# Shaping a nanobody against a Bacillales tRNA methyltransferase

A phenylalanine in the first helix of the target, a tRNA methyltransferase from Bacillales (possibly a single domain of it), meets all three CDRs and the framework of our starting nanobody. All structures here are predicted, and every effect comes from comparing computed interfaces rather than from measurement.

Target sequence: MKIFENIINHKVSTITTEELLKYAKQFQISINQTQAKQIANYLRGKQVNIFQDSERSKIIKEIAKIAGPDTAREVNKLFMQFTK

Starting nanobody: QVQLVESGGGLVQAGGSLRLSCAVSGRTDSIKSIGWFRQAPGKEREFVATIVTKVGLLLYADSVKGRFTISRDTAKNMVFLQMNSLKIEDTALYYCAVGSRLASTDSGGYDDIDYWGQGTQVTVSS

Co-folded model of the target and the binder:
């Protein structure tokens, strides 16, 4: 079992709107409160493994639908730093 | 090839503070995550706090958020856990742990926890 990966994946699956806005500010990713709420709702309750390419891609596609392709690209760059 | 030595544990009254230290030695250049875990008697070991080293992301368990702060002194190869507003429920053996790519035979490139320290006891009294 990948304990550190599980900690990160658990945070993704339980992230709140408030936390998502905090991390977006920390990493200079453009997301407003409405978009953050929609993304958090999409992620809540899913057993997501961002360390698997196909699962990560599904999340990035959904972020592009909610917040646009530029924001999705920024989030993807951040995820790639975690998974390298 | 990584060694972890915790220190700073002790007996403290509820509401008090302690600062735990983890001295990290050996091959530290491949460490991807470093963090603190704890185990109370009769309970499973649980996550406390971690640094995802490449991006500087700090993650905390909900039970300690706002009270504990993890930090790192890269020049001294030290990781710290500042524990404030201690509660009786924080009583546990506290472990430092690292994940790296040293055991890269699986997908993802390393084991979850490659190395554990011996632990340092924190006892919070009323």

Numbering is sequential along each chain and follows no antibody scheme. Each step makes replacements in the parent, the best nanobody so far.

## Step 1: K32M/V55I

K32 in CDR1 hydrogen-bonds to the backbone of target K84, while V55 in CDR2 rests against target F27, Q81 and F82. The pair is predicted to improve binding greatly and is carried forward.

M32 now meets target M1 and F82, I55 additionally reaches target L78, and binder R101 gains a salt bridge to target E5. Fuller hydrophobic coverage probably helps, though neither replacement is tested alone.

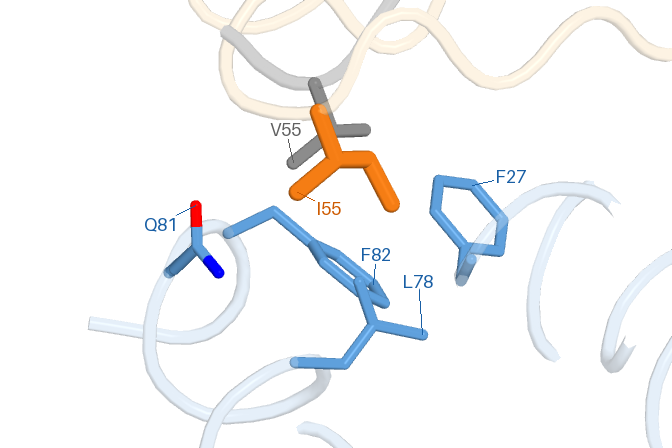
V55I beside target F27, L78, Q81 and F82, with the old side chain gray, the new one orange and target residues blue. Only one of the repeated predictions is pictured each time, with dashes for its possible hydrogen bonds; the text goes by what most predictions agree on, which may be fewer bonds.

## Step 2: G35F/L57I/A97M/R101P

G35 grazes target F4, A97 packs against it, and L57 lies on target Y23 and F27. R101 bonds to target E5 and the T83 backbone. The set is expected to reduce affinity sharply, so the parent stays.

No reliable pose emerges to show which replacement is responsible.

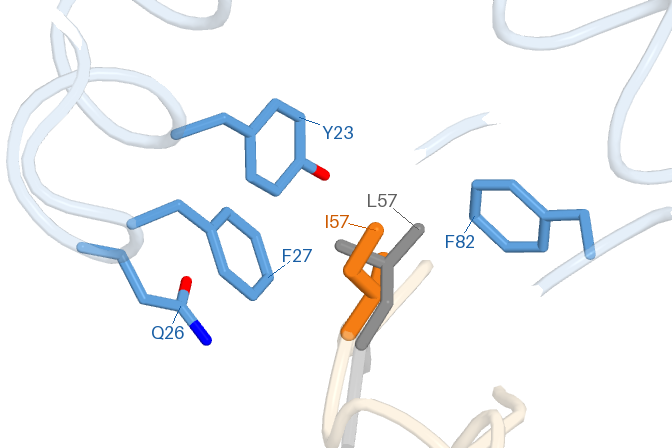
L57I beside target Y23, Q26, F27 and F82.

## Step 3: V52I/G109D

V52 in CDR2 touches target I8 and F82; G109 in CDR3 has no stable partner. These replacements are predicted to impair binding severely and are dropped.

The pose shifts: I52 keeps only F82, and binder A97 leaves target F4. D109 makes no lasting contact, but losing a flexible glycine may reshape CDR3.

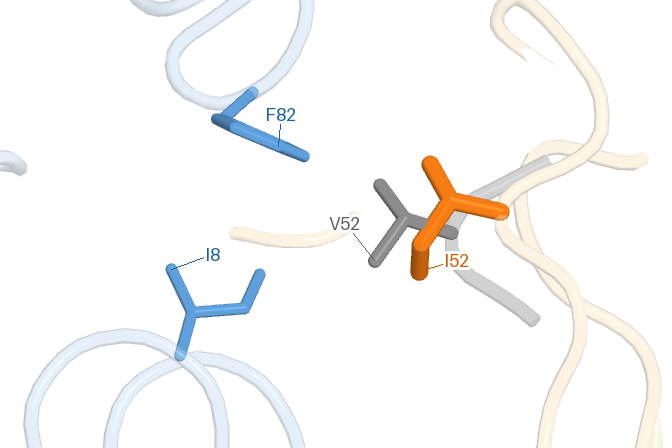
V52I beside target I8 and F82.

## Step 4: S33R/I34M/I113Q/D114S

In CDR1, S33 contacts target F4 and I34 skims it. In CDR3, I113 brushes target M1 and D114 hydrogen-bonds to its backbone. The combination is expected to reduce affinity greatly and is discarded.

R33 adds a bond to the target F82 backbone, but the D114 bond and the salt bridge to target E5 disappear, probably outweighing that gain.

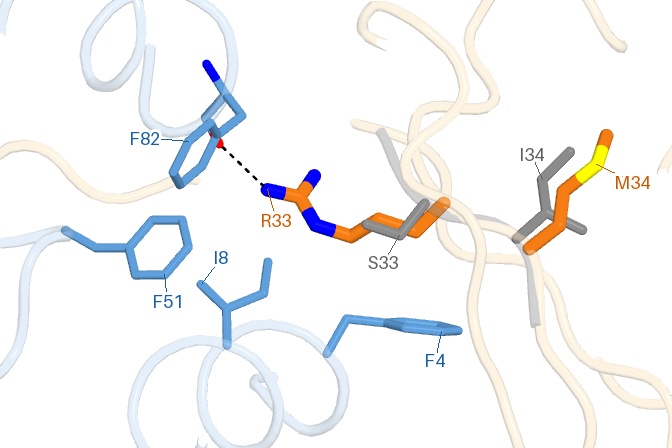
S33R/I34M beside target F4, I8, F51 and F82.

## Step 5: D29G/L57V

D29 in CDR1 has no persistent contact, whereas L57 in CDR2 covers target Y23 and F27. The pair is predicted to impair binding strongly, and the parent stands.

The modelled pose is too uncertain to explain why.

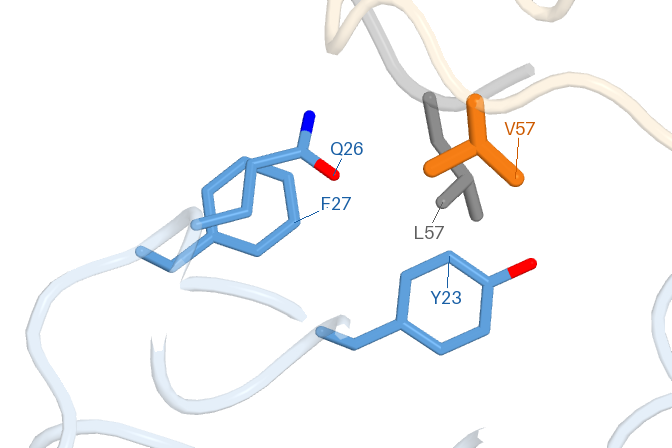
L57V beside target Y23, Q26 and F27.

## Step 6: L57V/R101F

L57, against target Y23 and F27, now changes together with R101, the CDR3 partner of target E5 and T83. This variant is expected to reduce affinity steeply and is set aside.

V57 still touches both rings, while F101 trades polar bonds for packing against target M1 and K84. Either the shorter side chain at 57 or the missing arginine could be responsible.

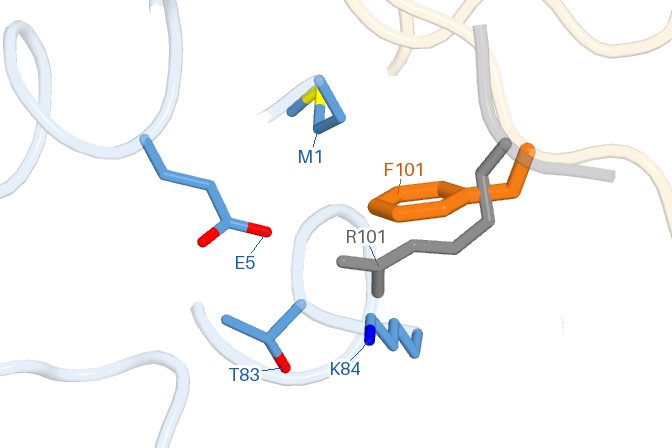
R101F beside target M1, E5, T83 and K84.

## Step 7: S33N/I55V

S33 sits on target F4, and I55 spans target F27, L78, Q81 and F82. The replacements are predicted to impair binding heavily and are not kept.

N33 retains F4, but V55 loses F27, and the salt bridge to target E5 breaks. A larger polar group beside F4 and less bulk at 55 may both hurt.

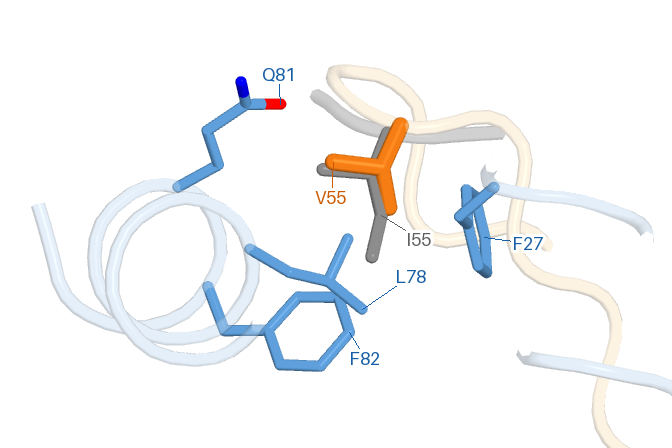
I55V beside target F27, L78, Q81 and F82.

## Step 8: G35N/R101K

G35 lies at the edge of target F4, and R101 bonds to target E5 and T83. The pair is expected to reduce affinity drastically, leaving the parent in place.

Lysine preserves the charge, but without a trustworthy pose its effect cannot be separated from possible crowding at 35.

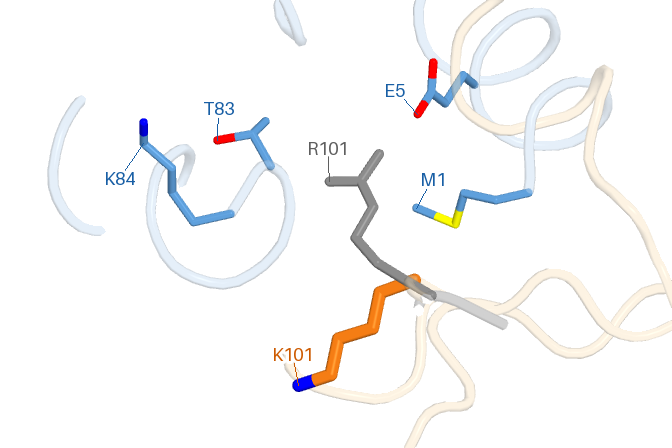
R101K laid onto the parent's pose, beside target M1, E5, T83 and K84.

## Step 9: S33A/V52I/Y110F/D112P

S33 contacts target F4, V52 contacts target I8 and F82, and Y110 has no regular partner. D112 touches target M1, near the similarly charged E5. The set is predicted to improve binding and gives the new parent.

A33 and I52 keep their predecessors' contacts, F110 remains unengaged, and P112 meets target K2. Less charge repulsion and a more nonpolar surface plausibly help. V52I also appears in step 3, so the accompanying replacements evidently matter.

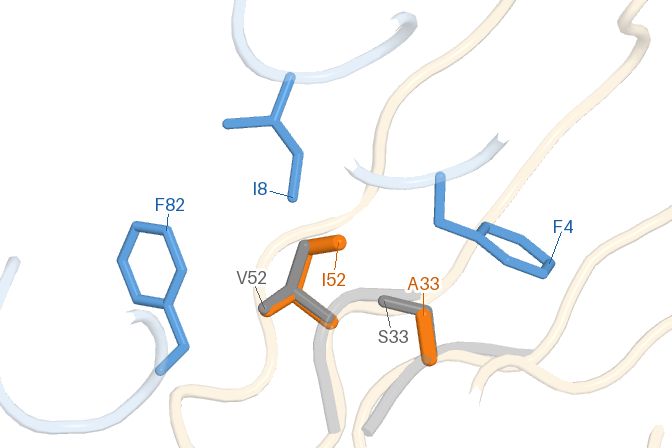
V52I/S33A beside target F4, I8 and F82.

## Step 10: I34W/K54Y/I55L/R101Q

In this parent, I34, K54 and R101 only brush target F4, Q81 and K84, respectively, while I55 fills the patch around target L78. The combination is expected to reduce affinity sharply and is rejected.

W34 and Y54 stay peripheral, L55 loses target Q81, and Q101 touches target K2. The aromatics seem to add bulk without useful packing.

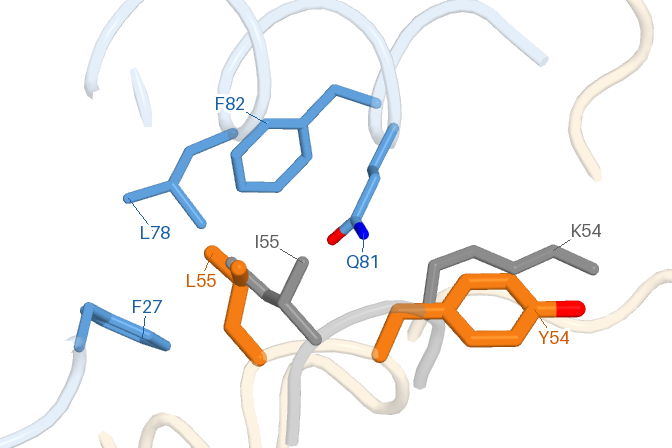
I55L/K54Y beside target F27, L78, Q81 and F82.

## Step 11: I52F/L57F

I52 lies against target I8 and F82, and L57 against target Y23 and F27. Two phenylalanines here are predicted to impair binding, so the parent remains.

On the target, F52 exchanges I8 for F4, and F57 adds I8 and F82. However, binder K65 loses its salt bridge to target E19, suggesting that the rings disturb the neighboring fit.

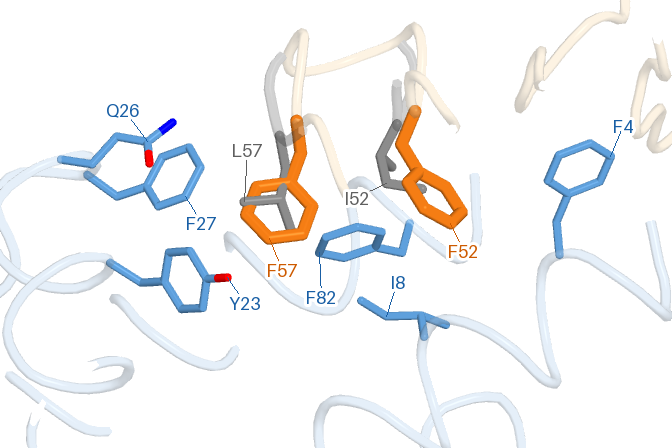
L57F/I52F beside target F4, I8, Y23, Q26, F27 and F82.

## Step 12: A33I/G35L/K54H/I55M

A33 and, more faintly, G35 touch target F4. K54 skims target Q81, part of the patch under I55. The set is expected to reduce affinity greatly and is dropped.

H54 bonds to the Q81 backbone and M55 holds the patch, but the pose moves and binder F37 and T50 lose F4. Bulk at 33 and 35 probably displaces the target's first helix.

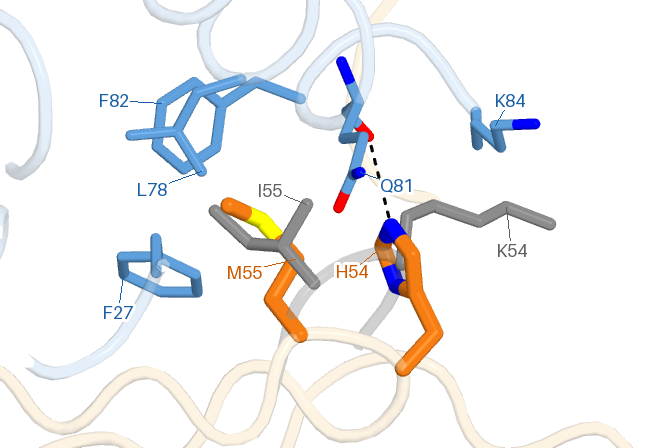
I55M/K54H beside target F27, L78, Q81, F82 and K84.

## Step 13: A33Q/A97L

Both alanines sit against target F4. Enlarging them is predicted to impair binding severely, and the parent is retained.

Q33 still touches F4, but L97 contacts target I3 instead, and binder F37 loses F4. The ring appears to need the room that small residues leave.

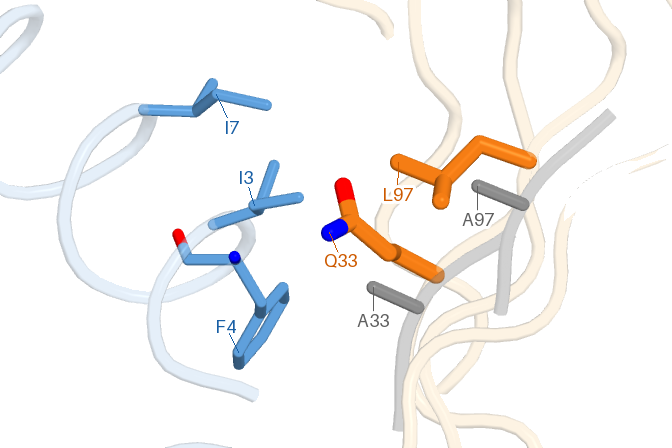
A33Q/A97L beside target I3, F4 and I7.

## Step 14: L57F/D114G

L57 covers target Y23 and F27; D114 now rests on target I3 and hydrogen-bonds to its backbone. The pair is expected to reduce affinity and is not adopted.

F57 keeps the same partners, while G114 disengages. The lost hold on I3 is a likely cost, though L57F may contribute.

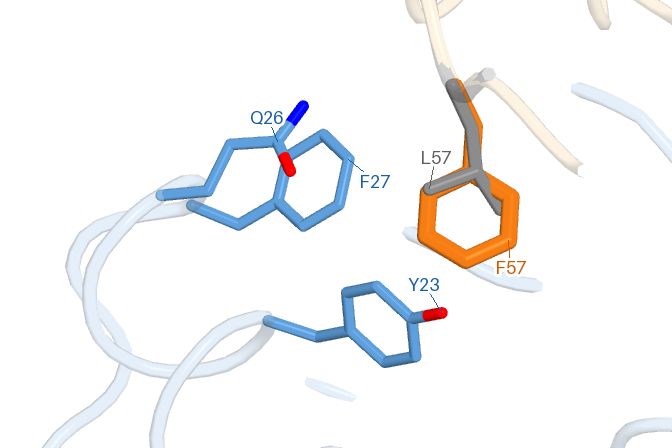
L57F beside target Y23, Q26 and F27.

## Step 15: I55V/G56N/G99A/P112D

I55 occupies the patch around target L78, G56 and G99 graze target Q26 and F4, respectively, and P112 touches target K2. The set is predicted to impair binding strongly and is discarded.

V55 and N56 hydrogen-bond to Q26, A99 meets F4, and D112 bonds to the target I3 backbone. Yet the pose shifts, shedding contacts with target I7 and I8. The new bonds apparently cannot repay the disrupted packing.

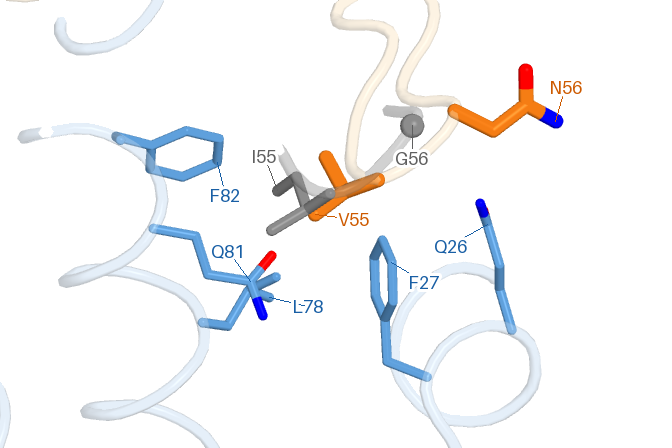
I55V/G56N beside target Q26, F27, L78, Q81 and F82.

## Step 16: I55V/G99A

Two of those replacements recur, at I55, which spans target F27, L78, Q81 and F82, and at G99, beside target F4. They are expected to reduce affinity, so the parent holds.

V55 keeps those partners and A99 gains packing against target M1 and F4, so the contacts do not explain the loss.

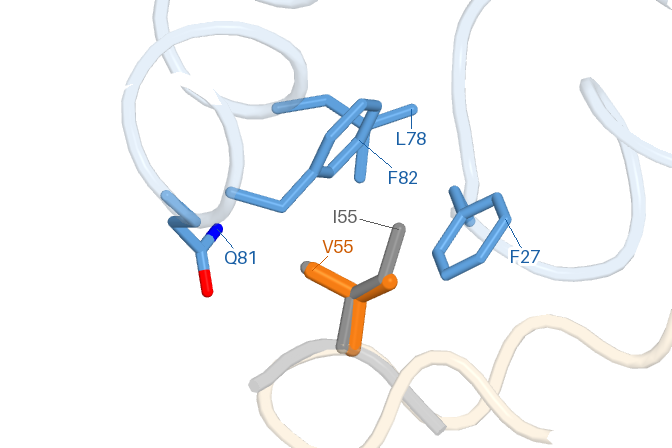
I55V beside target F27, L78, Q81 and F82.

## Step 17: G35I/L58I

G35 and L58 make only glancing contact with target F4 and Y23, respectively. The pair is predicted to impair binding greatly and is left behind.

I58 gains a backbone hydrogen bond with Y23 and I35 skims target I7, while binder F37, T50 and A97 all lose F4. A side chain at 35 probably crowds out that ring, consistent with steps 2, 8 and 12.

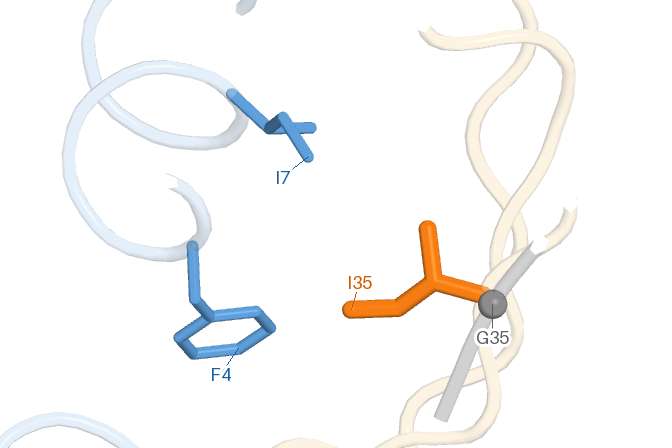
G35I beside target F4 and I7.

## Step 18: M32L/L58P

M32 rests on target F82, and L58 hardly reaches target Y23. The pair is expected to enhance affinity and is kept.

L32 contacts target I8, F51 and F82, while P58 has no stable partner. Branched leucine may fill this hydrophobic corner better, although proline could also help by stiffening CDR2.

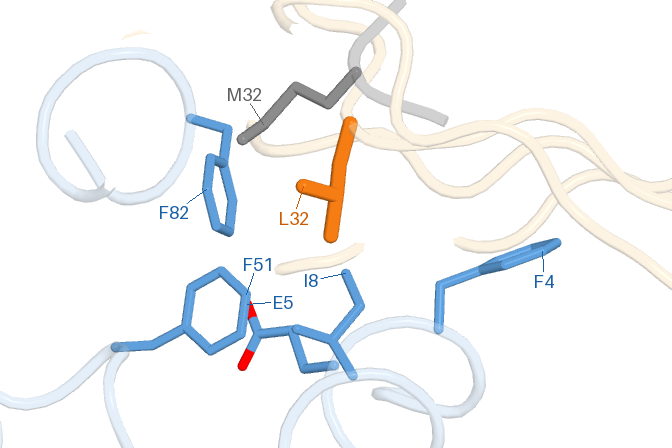
M32L beside target F4, E5, I8, F51 and F82.

## The resulting design

The best design combines steps 1, 9 and 18, giving K32L/S33A/V52I/V55I/L58P/Y110F/D112P. It is predicted to improve binding greatly over the start, with a confidently modelled interface.

Final nanobody: QVQLVESGGGLVQAGGSLRLSCAVSGRTDSILAIGWFRQAPGKEREFVATIITKIGLPLYADSVKGRFTISRDTAKNMVFLQMNSLKIEDTALYYCAVGSRLASTDSGGFDPIDYWGQGTQVTVSS

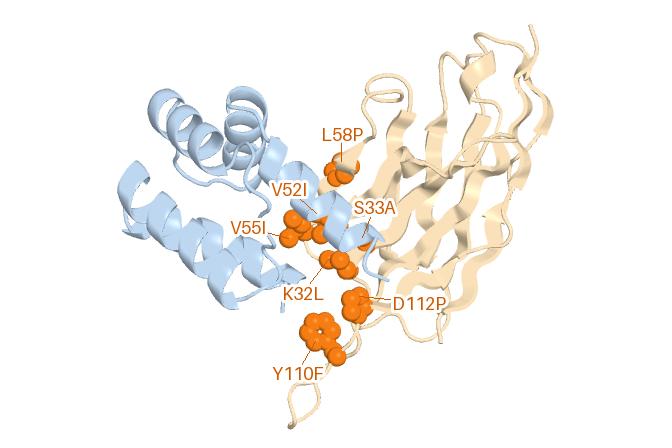
The final complex, with the target pale blue, the binder pale orange and side chains that differ from the start as orange spheres.

## What this target wants

Because replacements always come in groups, preferences at single positions are inferences. The predictions favor a pocket for target F4, formed by binder F37 and T50 with small residues nearby: alanine at 33 and 97, and glycine at 35. They also favor branched aliphatic side chains: L32 and I52 on target I8 and F82, I55 on target F27, L78 and F82, and L57 on target Y23 and F27.

At the rim, the favored design pairs binder R101 with target E5 and binder K65 with target E19, while P112 and D114 hold the target's N-terminal backbone. The predictions argue against enlarging binder positions 33, 35 or 97, putting aromatics at 52 or 57, replacing I55, L57 or R101, and gaining hydrogen bonds at the expense of central packing.